# Nanobody variants against a DUF1905 domain-containing protein

The starting design was a nanobody (VHH) that could not be placed reliably on its target, a DUF1905 domain-containing protein from Pseudomonadota (possibly a single domain of it). All structures and binding effects described here were computed, not measured.

Target sequence: MLTLSCGRTYTIDEKIRAEDWPDILLEQWSDERRRIPGWIQKPLACDFIAYAYAPSGRCFLLPVPALQRAWRHHGRRWIETYGRRSAYNPGYVSVSVPVPTEALMQAIVQAMVLN

Starting nanobody: EVQVVESGGGLVQPGGSLRLSCAASGFTFSTDNFNMGWYRQAPGNQHERVAIIYARGGAIYPDSVKGRFTISRDNAKNTGYLQMNSLKSEDTAVYYCATTNDSDVDGPRVYWGQGTQVTVSS

Predicted structure:
């Protein structure tokens, strides 16, 4: 939870990668077979995603509305360019799209300006 | 068992070209699940990422090699490539291929080769 000096409170969800990668995984499906949407596609209770890389400690604070808007505008192209990634878990398979950090940040900035 | 083997290194003059190969075995490159990358390490330095290619062919490069290096993949041969053009003395390093199913949220399984030496010297 993050509280501003004006008293307004924001909620943050954390996601951590074990290695330093030049991309951010956008979860399209939490469980593809059961059609459970991933966090990029579903209503989120948090205002920001804190996306971090454990070795370097690099952290990106991603505003959820702009991030999800960027996904709506660019998601198909990103899938066509970078592909999708399956993660195999007991009983389900989640699916994410690896979007290079620079490409994602440009799209987020555009989504914040253009609405 | 998954194995990754690099080849194609050697001695080359500045301005020259080399093509490195990364042959994988023990799994099949997939358009949906694996990426491949090239890293390098010069003596006394940490590993530097020089290229990543994603499953559908999108690629990224650091500024130090952008425009000179091109990564590619041939899924039918389970092989990735790094075309290195306009080589400079600062490109001298051991080059490592790494492949991974890094779509896993709980951490990547990275498969590294033993490395291939690239020496750029007049």
């Amino acid at each position: 939870m993050l509280t501003l000096s004006c008293g307004r409170t924001y909620t943050i969800d954390e996601k951590i990668r074990a290695e330093d990668w030049p991309d951010i995984l956008l979860e399209q499906w939490s469980d593809e077979r059961r059609r459970i949407p991933g966090w990029i596609q579903k209503p989120l209770a948090c205002d920001f995603i804190a996306y971090a890389y454990a070795p370097s400690g690099r952290c990106f604070l991603l505003p959820v509305p702009a991030l999800q808007r960027a996904w709506r505008h660019h998601g198909r192209r990103w899938i066509e360019t970078y592909g999708r990634r399956s993660a195999y878990n007991p009983g389900y398979v989640s699916v994410s799209v690896p979007v290079p950090t620079e490409a994602l940040m440009q799209a987020i900035v555009q989504a914040m300006v253009l609405n | 068992e998954v194995q990754v083997v690099e080849s194609g290194g050697g001695l080359v003059q500045p301005g020259g070209s080399l093509r490195l190969s990364c042959a994988a075995s023990g799994f099949t490159f997939s358009t949906d699940n694996f990426n491949m990358g090239w890293y390098r390490q010069a003596p006394g330095n940490q590993h530097e990422r020089v290229a990543i290619i994603y499953a559908r062919g999108g690629a990224i490069y650091p500024d130090s090699v952008k425009g000179r290096f091109t990564i590619s993949r041939d899924n039918a041969k389970n092989t990735g490539y790094l075309q290195m053009n306009s080589l400079k003395s600062e490109d001298t390093a051991v080059y490592y291929c790494a492949t991974t199913n890094d779509s896993d949220v709980d951490g990547p399984r990275v498969y590294w080769g033993q490395g291939t030496q690239v020496t750029v010297s007049s």

Numbering runs sequentially along each chain and follows no antibody scheme. Mutations were always in the binder, and each design was built from, and compared with, the best design so far.

## Positions across the three CDRs

Mutating Asp102 to Ile in CDR3 was predicted to be deleterious. A carboxylate gave way to a branched hydrocarbon, but neither design had a reliable pose from which to explain the result.

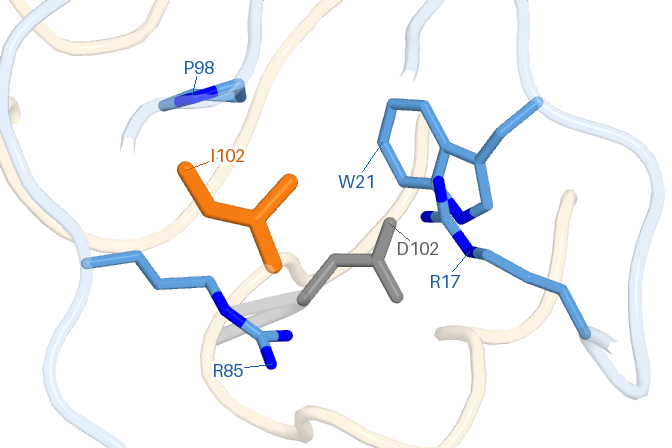
Asp102 to Ile, with the old side chain in gray, the new one in orange and target Arg17, Trp21, Arg85 and Pro98 in blue. The close-ups each come from a single predicted structure, whose polar contacts are dashed; the description keeps to bonds found in a majority of the models.

A design combining Tyr54 to Leu in CDR2 with Asp102 to Met scored below the start. Both mutations removed polar groups, but placement remained uncertain and their effects could not be separated.

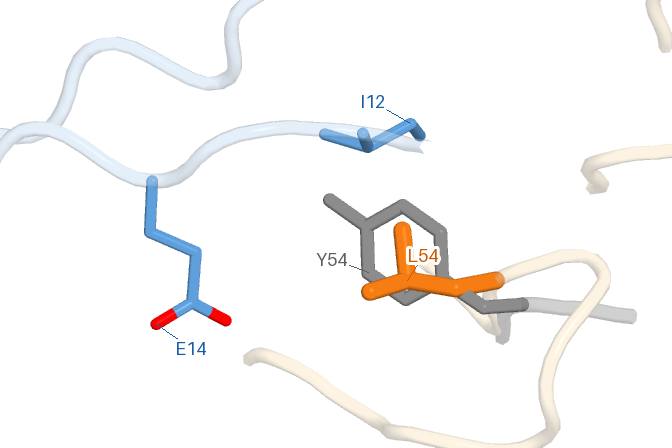
Tyr54 to Leu near target Ile12 and Glu14, with the old binder overlaid on the new pose.

With Val110 to Lys in CDR3, predicted binding was stronger, and the mutation was carried forward. The nanobody now adopted a defined pose, with Lys110 against target Trp21. Lysine's long methylene chain may have reached the indole ring more readily than valine could.

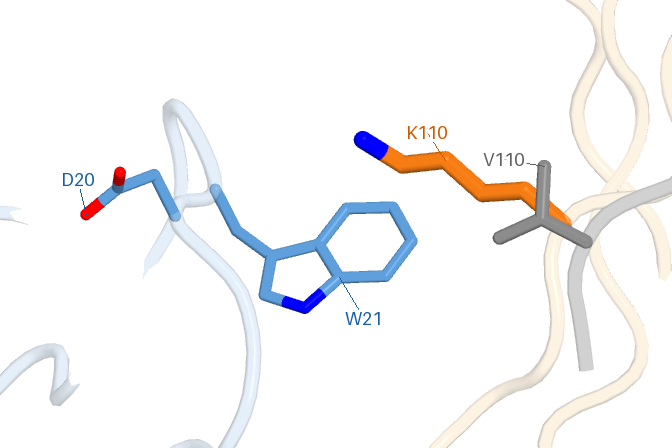
Val110 to Lys beside target Asp20 and Trp21.

Gly58 to Asn in CDR2 was predicted to be highly harmful. Gly58 had formed a main-chain hydrogen bond with the backbone of target Thr81, whereas the mutant could not be placed with confidence. Such a close approach may have left little room for a side chain.

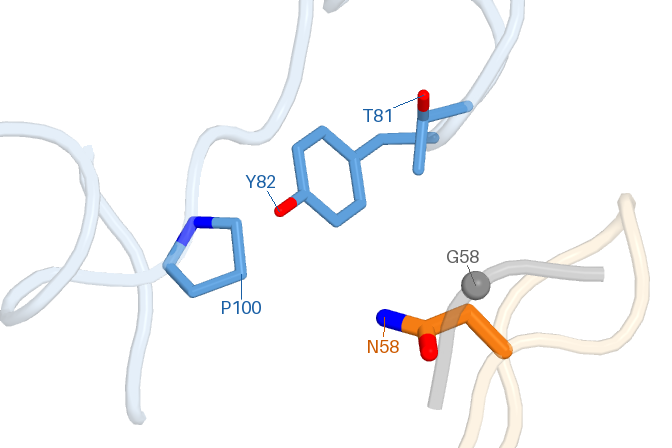
Gly58 to Asn with target Thr81, Tyr82 and Pro100.

Ile52 to Trp in CDR2 scored far above the best design so far and was retained. Isoleucine had only grazed target Pro22, while tryptophan lay against both Trp21 and Pro22, its broad ring apparently suiting this nonpolar patch. In CDR3, Pro108 gained contact with target Arg85, and Lys110 gained a hydrogen bond to the backbone of target Asp20.

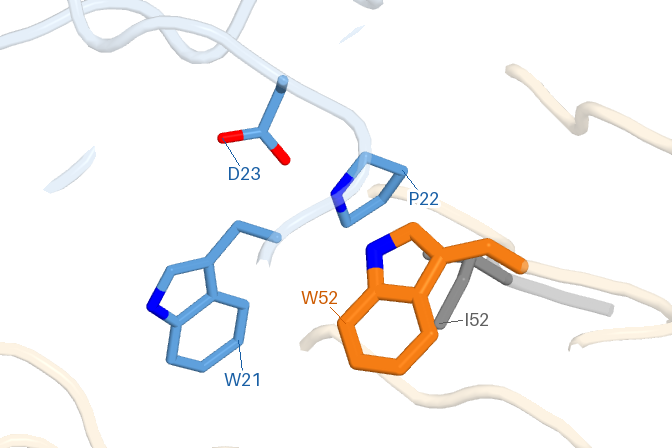
Ile52 to Trp beside target Trp21, Pro22 and Asp23.

Together, Asn35 to Ile in CDR1 and Asn101 to Pro in CDR3 were predicted to be beneficial, and both were kept. Neither asparagine had touched the target consistently. Ile35 now rested against target Arg85 and the Pro101 backbone accepted a hydrogen bond from it, although binder Pro108 lost its contact with that arginine. Nonpolar packing and a stiffer loop may each have helped, but neither mutation was tested alone.

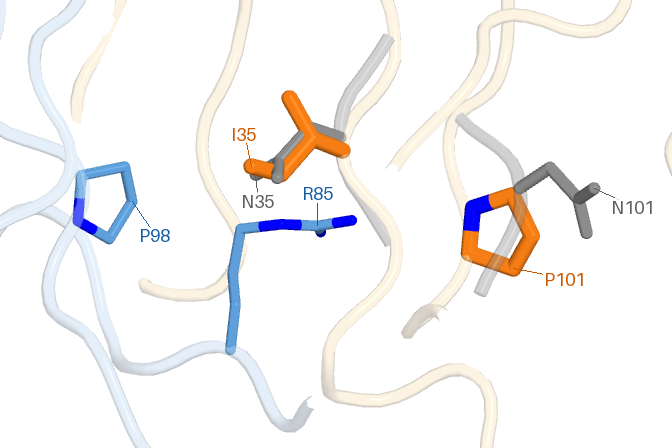
Asn35 to Ile and Asn101 to Pro with target Arg85 and Pro98.

## CDR3 along the target strand

Pairing Thr100 to Ser with Ser103 to Arg was predicted to be neutral, and the pair was not adopted. Ser100 preserved threonine's packing against target Trp21 and hydrogen bonds to Arg85, suggesting that the methyl group mattered little. Position 103 exchanged backbone pairing with target Ser86 and Tyr88 for packing and a hydrogen bond with Tyr88, perhaps an even trade.

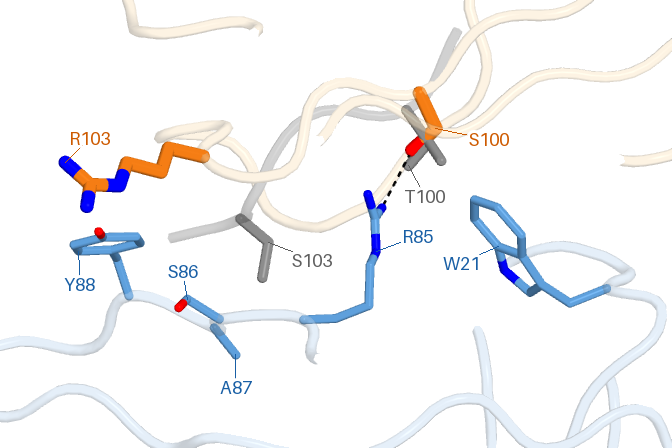
Thr100 to Ser and Ser103 to Arg with target Trp21 and Arg85 through Tyr88.

## The helix end and the Trp21 loop

Predicted binding was much weaker for Arg56 to Lys in CDR2 combined with Arg109 to Gly in CDR3. Like arginine, Lys56 lay along target Glu80 through Gly83, at the end of a helix, while Gly109 gave up slight contacts with target Glu19 and Trp21. The pose shifted: binder Asn33 gained a hydrogen bond to the target Ser86 backbone, but Lys110 lost its salt bridge and hydrogen bonds at target Glu19 and Asp20. That loss may explain the decline, though either mutation could have caused it.

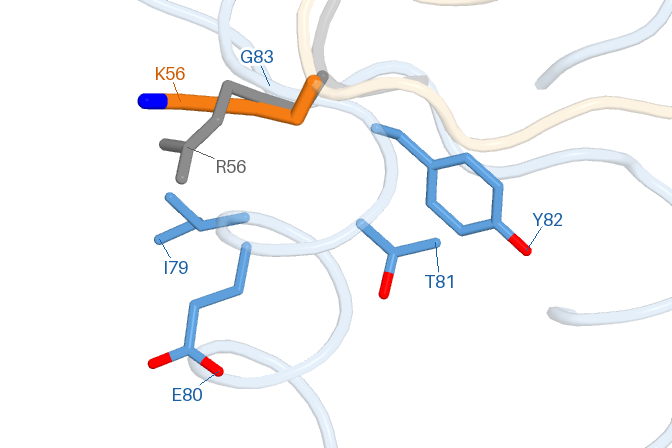
Arg56 to Lys beside target Ile79 through Gly83.

Arg56 to Tyr with Pro108 to Tyr scored far below the best design so far. Tyr56 still met the helix end but missed target Tyr82, and Tyr108 only brushed target Glu19 and Trp21, where proline had sat against Trp21. One or both aromatic rings may have fitted poorly.

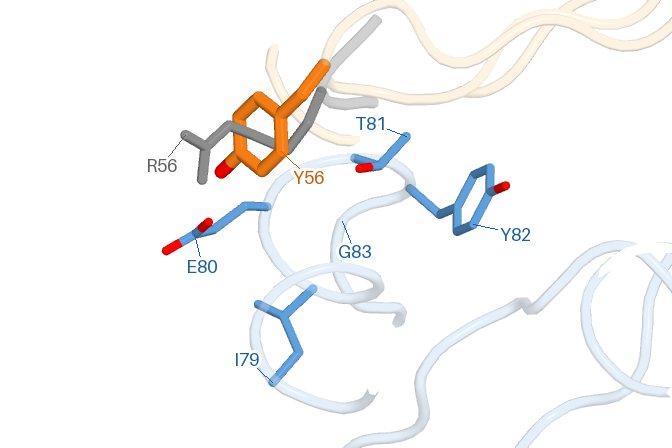
Arg56 to Tyr beside target Ile79 through Gly83.

Gly58 to Ala was predicted to be deleterious. Alanine touched target Thr81 and Tyr82, but the backbone hydrogen bond disappeared, and binder Arg56 lost contact with target Glu80, Tyr82 and Gly83. As with asparagine, the loop appeared to need glycine's small size or conformational freedom.

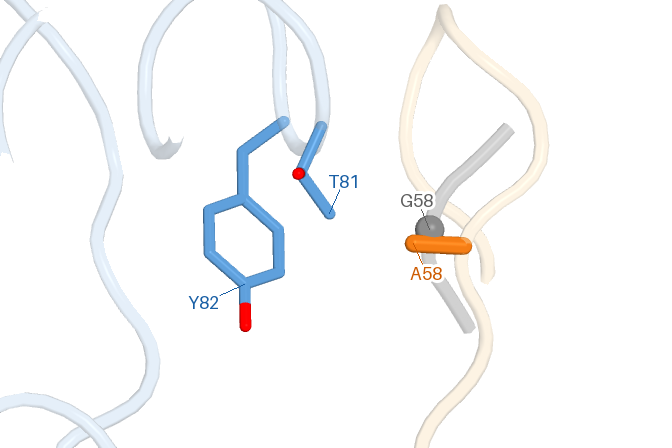
Gly58 to Ala with target Thr81 and Tyr82.

Mutating Arg56 to Ser made predicted binding much weaker and left no dependable pose. Serine was probably too short to replace arginine's packing along target Glu80 through Gly83.

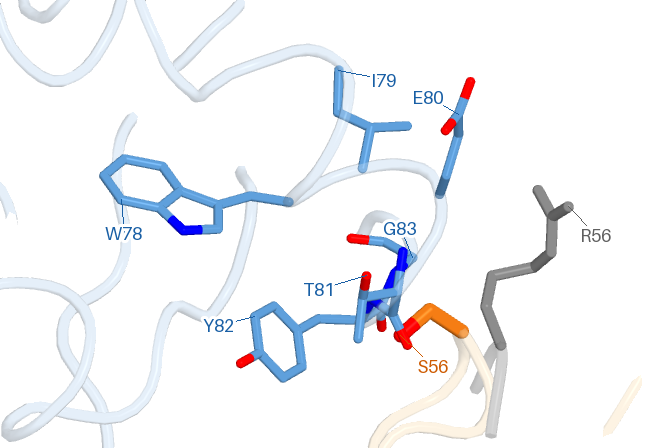
Arg56 to Ser, overlaid on the earlier design's pose, with target Trp78 through Gly83.

Arg109 to Phe was predicted to be strongly deleterious. Both side chains merely skimmed target Trp21, so direct contacts explained little. The pose moved, however: binder Thr100 and Pro108 left Trp21, and Pro101 lost its hydrogen bond to target Arg85. New contacts from binder Val105 to Arg85, and from binder Asp106 to target Arg17, including a salt bridge, apparently did not compensate.

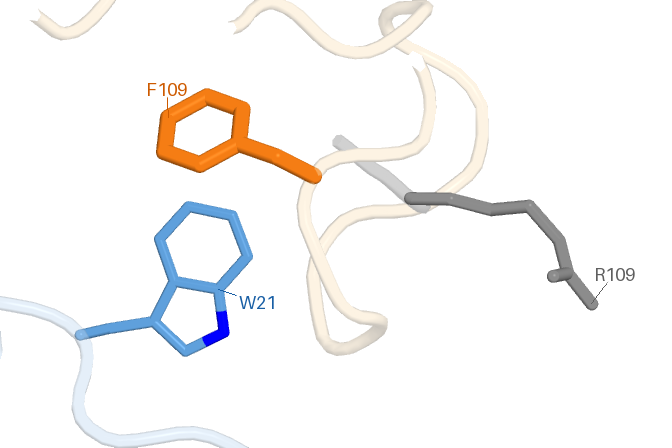
Arg109 to Phe near target Trp21, with the old binder overlaid on the new pose.

The Pro108 to Leu design scored below the best design so far. Proline's packing against target Trp21 gave way to glancing contacts with target Ala18 and Glu19, suggesting that hydrophobicity alone was not enough here.

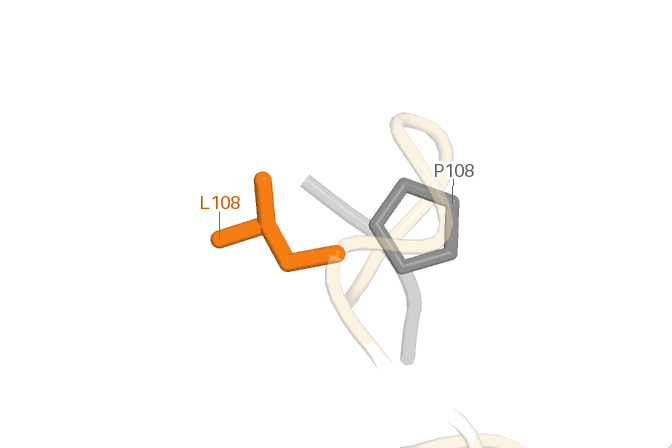
Pro108 to Leu, with the old binder overlaid on the new pose and no target residue close enough to draw.

Pro108 to Asp was predicted to be harmless, but brought no clear gain and was not kept. Aspartate stayed against target Trp21 and formed salt bridges with Arg17 and Arg85, while binder Val105 gained backbone pairing with target Tyr88. Preserving the Trp21 packing, which leucine and tyrosine had not, may have been what made it tolerable.

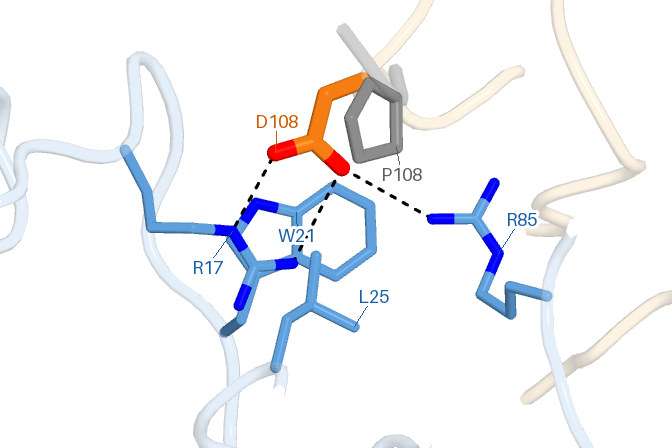
Pro108 to Asp among target Arg17, Trp21, Leu25 and Arg85.

## Polar and packing contacts of CDR3 and CDR2

Val105 to Ile together with Lys110 to Met gave weaker predicted binding. Ile105 lost valine's contacts with target Asn89 and Pro90. Met110 lay against target Glu19 and Trp21 but lacked lysine's salt bridge and hydrogen bonds, and binder Arg56 lost contact with target Thr81. Either mutation could have been responsible.

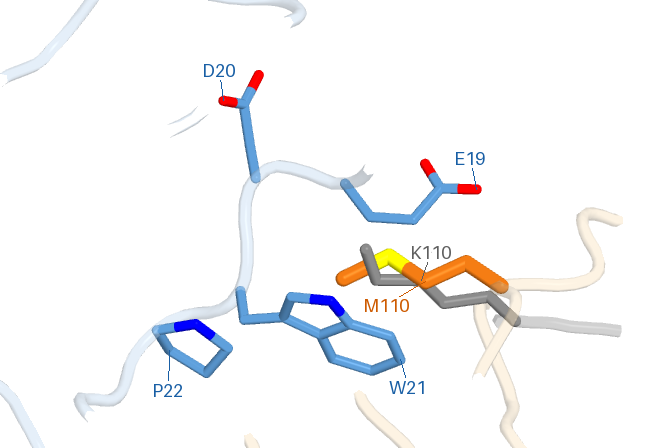
Lys110 to Met beside target Glu19 through Pro22.

Combining Asp102 to Thr with Ser103 to Asp was predicted to be very harmful. Asp102 had hydrogen-bonded to the target Ser86 backbone and touched Ser86 and Tyr88, whereas threonine made only a main-chain hydrogen bond to target Arg85. Asp103 touched Ser86 and hydrogen-bonded to Tyr88, but lost serine's backbone pairing with both. The bond from binder Pro101 to Arg85 and the Lys110 salt bridge also vanished, suggesting a wider disturbance of CDR3.

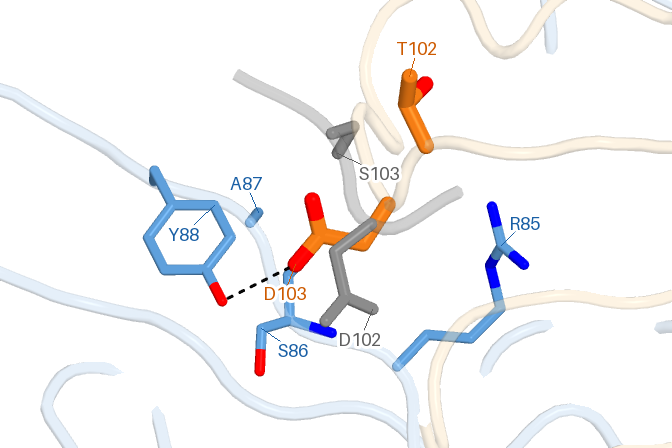
Asp102 to Thr and Ser103 to Asp along target Arg85 through Tyr88.

Lys110 to Arg left predicted binding about the same, and lysine was retained. Arginine reproduced the salt bridge with target Glu19, the hydrogen bond to the Asp20 backbone and the Trp21 contact, losing only the main-chain bond to Glu19. Either long, cationic side chain seemed to suit the site.

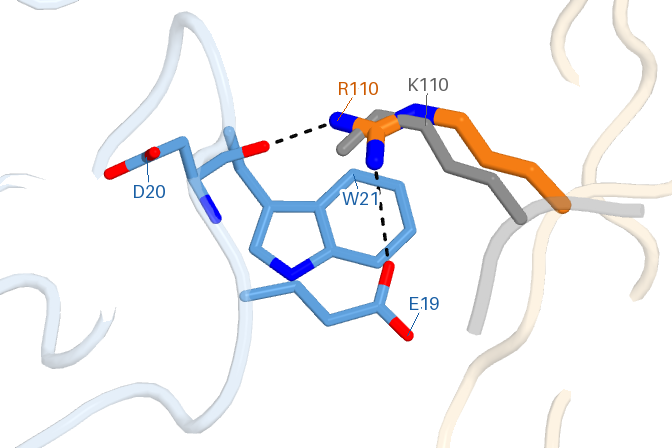
Lys110 to Arg with target Glu19, Asp20 and Trp21.

A CDR2 design carrying Ala55 to Met and Ile60 to Asp scored far below the best design so far and could not be positioned reliably. Ala55 had paired backbones with target Tyr82, and Ile60 had rested on target Pro22 and Pro100. Added bulk at the first site, a charge against the nonpolar prolines, or both may have been to blame.

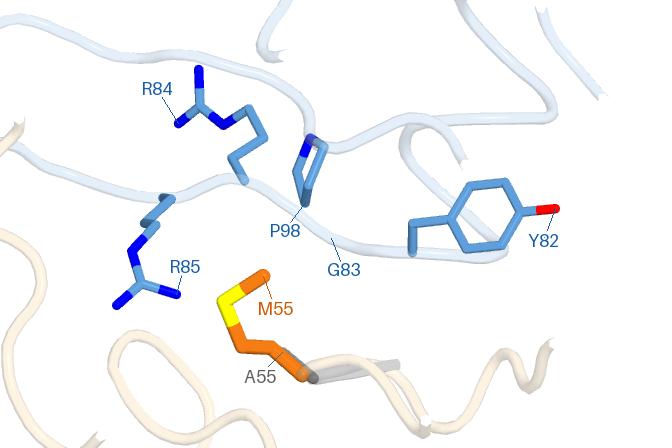
Ala55 to Met with target Tyr82 through Arg85 and Pro98.

Lys110 to Leu was predicted to be harmful. Leucine maintained contact with target Trp21 but made none of the polar interactions with Glu19 and Asp20. Taken with valine, methionine and arginine, this suggested that the position needed positive charge as well as packing.

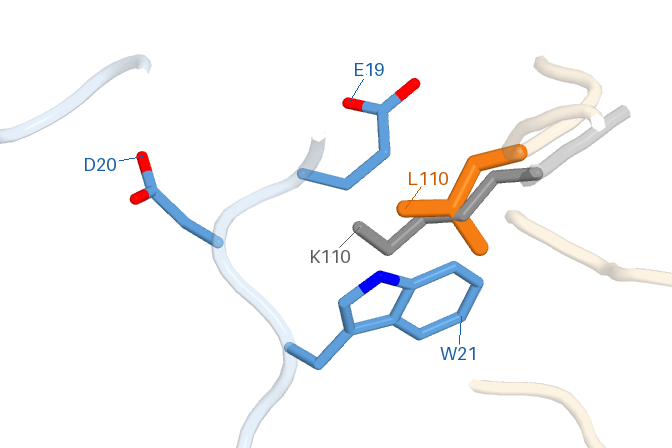
Lys110 to Leu with target Glu19, Asp20 and Trp21.

## The interface as a whole

The best design overall carried Asn35 to Ile, Ile52 to Trp, Asn101 to Pro and Val110 to Lys. It scored far above the start, and its interface was predicted with confidence.

Final nanobody: EVQVVESGGGLVQPGGSLRLSCAASGFTFSTDNFIMGWYRQAPGNQHERVAWIYARGGAIYPDSVKGRFTISRDNAKNTGYLQMNSLKSEDTAVYYCATTPDSDVDGPRKYWGQGTQVTVSS

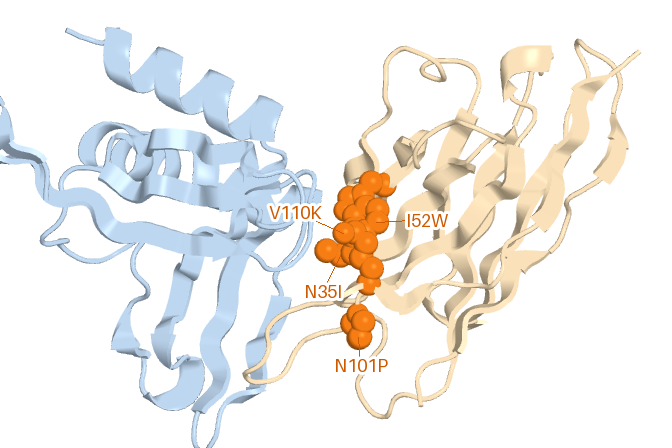
The final complex, with the target in pale blue, the binder in pale orange and side chains that differ from the start as orange spheres.

Around target Glu19 through Pro22, the predictions favored a large aromatic at binder position 52, lysine or arginine at 110, and a residue at 108 that stayed against Trp21, such as proline or aspartate. At the helix end, they favored a long arginine at 56 and glycine at 58. Along the target strand from Arg85 to Tyr88, they favored binder Ile35 and Pro101 as a pair, with hydrogen bonding from positions 100 through 103 and aspartate kept at 102. Binder Tyr54 and Ile60 covered target prolines, although neither was varied alone.

The predictions disfavored adding a side chain at 58, shortening 56 to serine, removing the charge at 110 and replacing Arg109, which appeared to support the pose despite making little contact itself.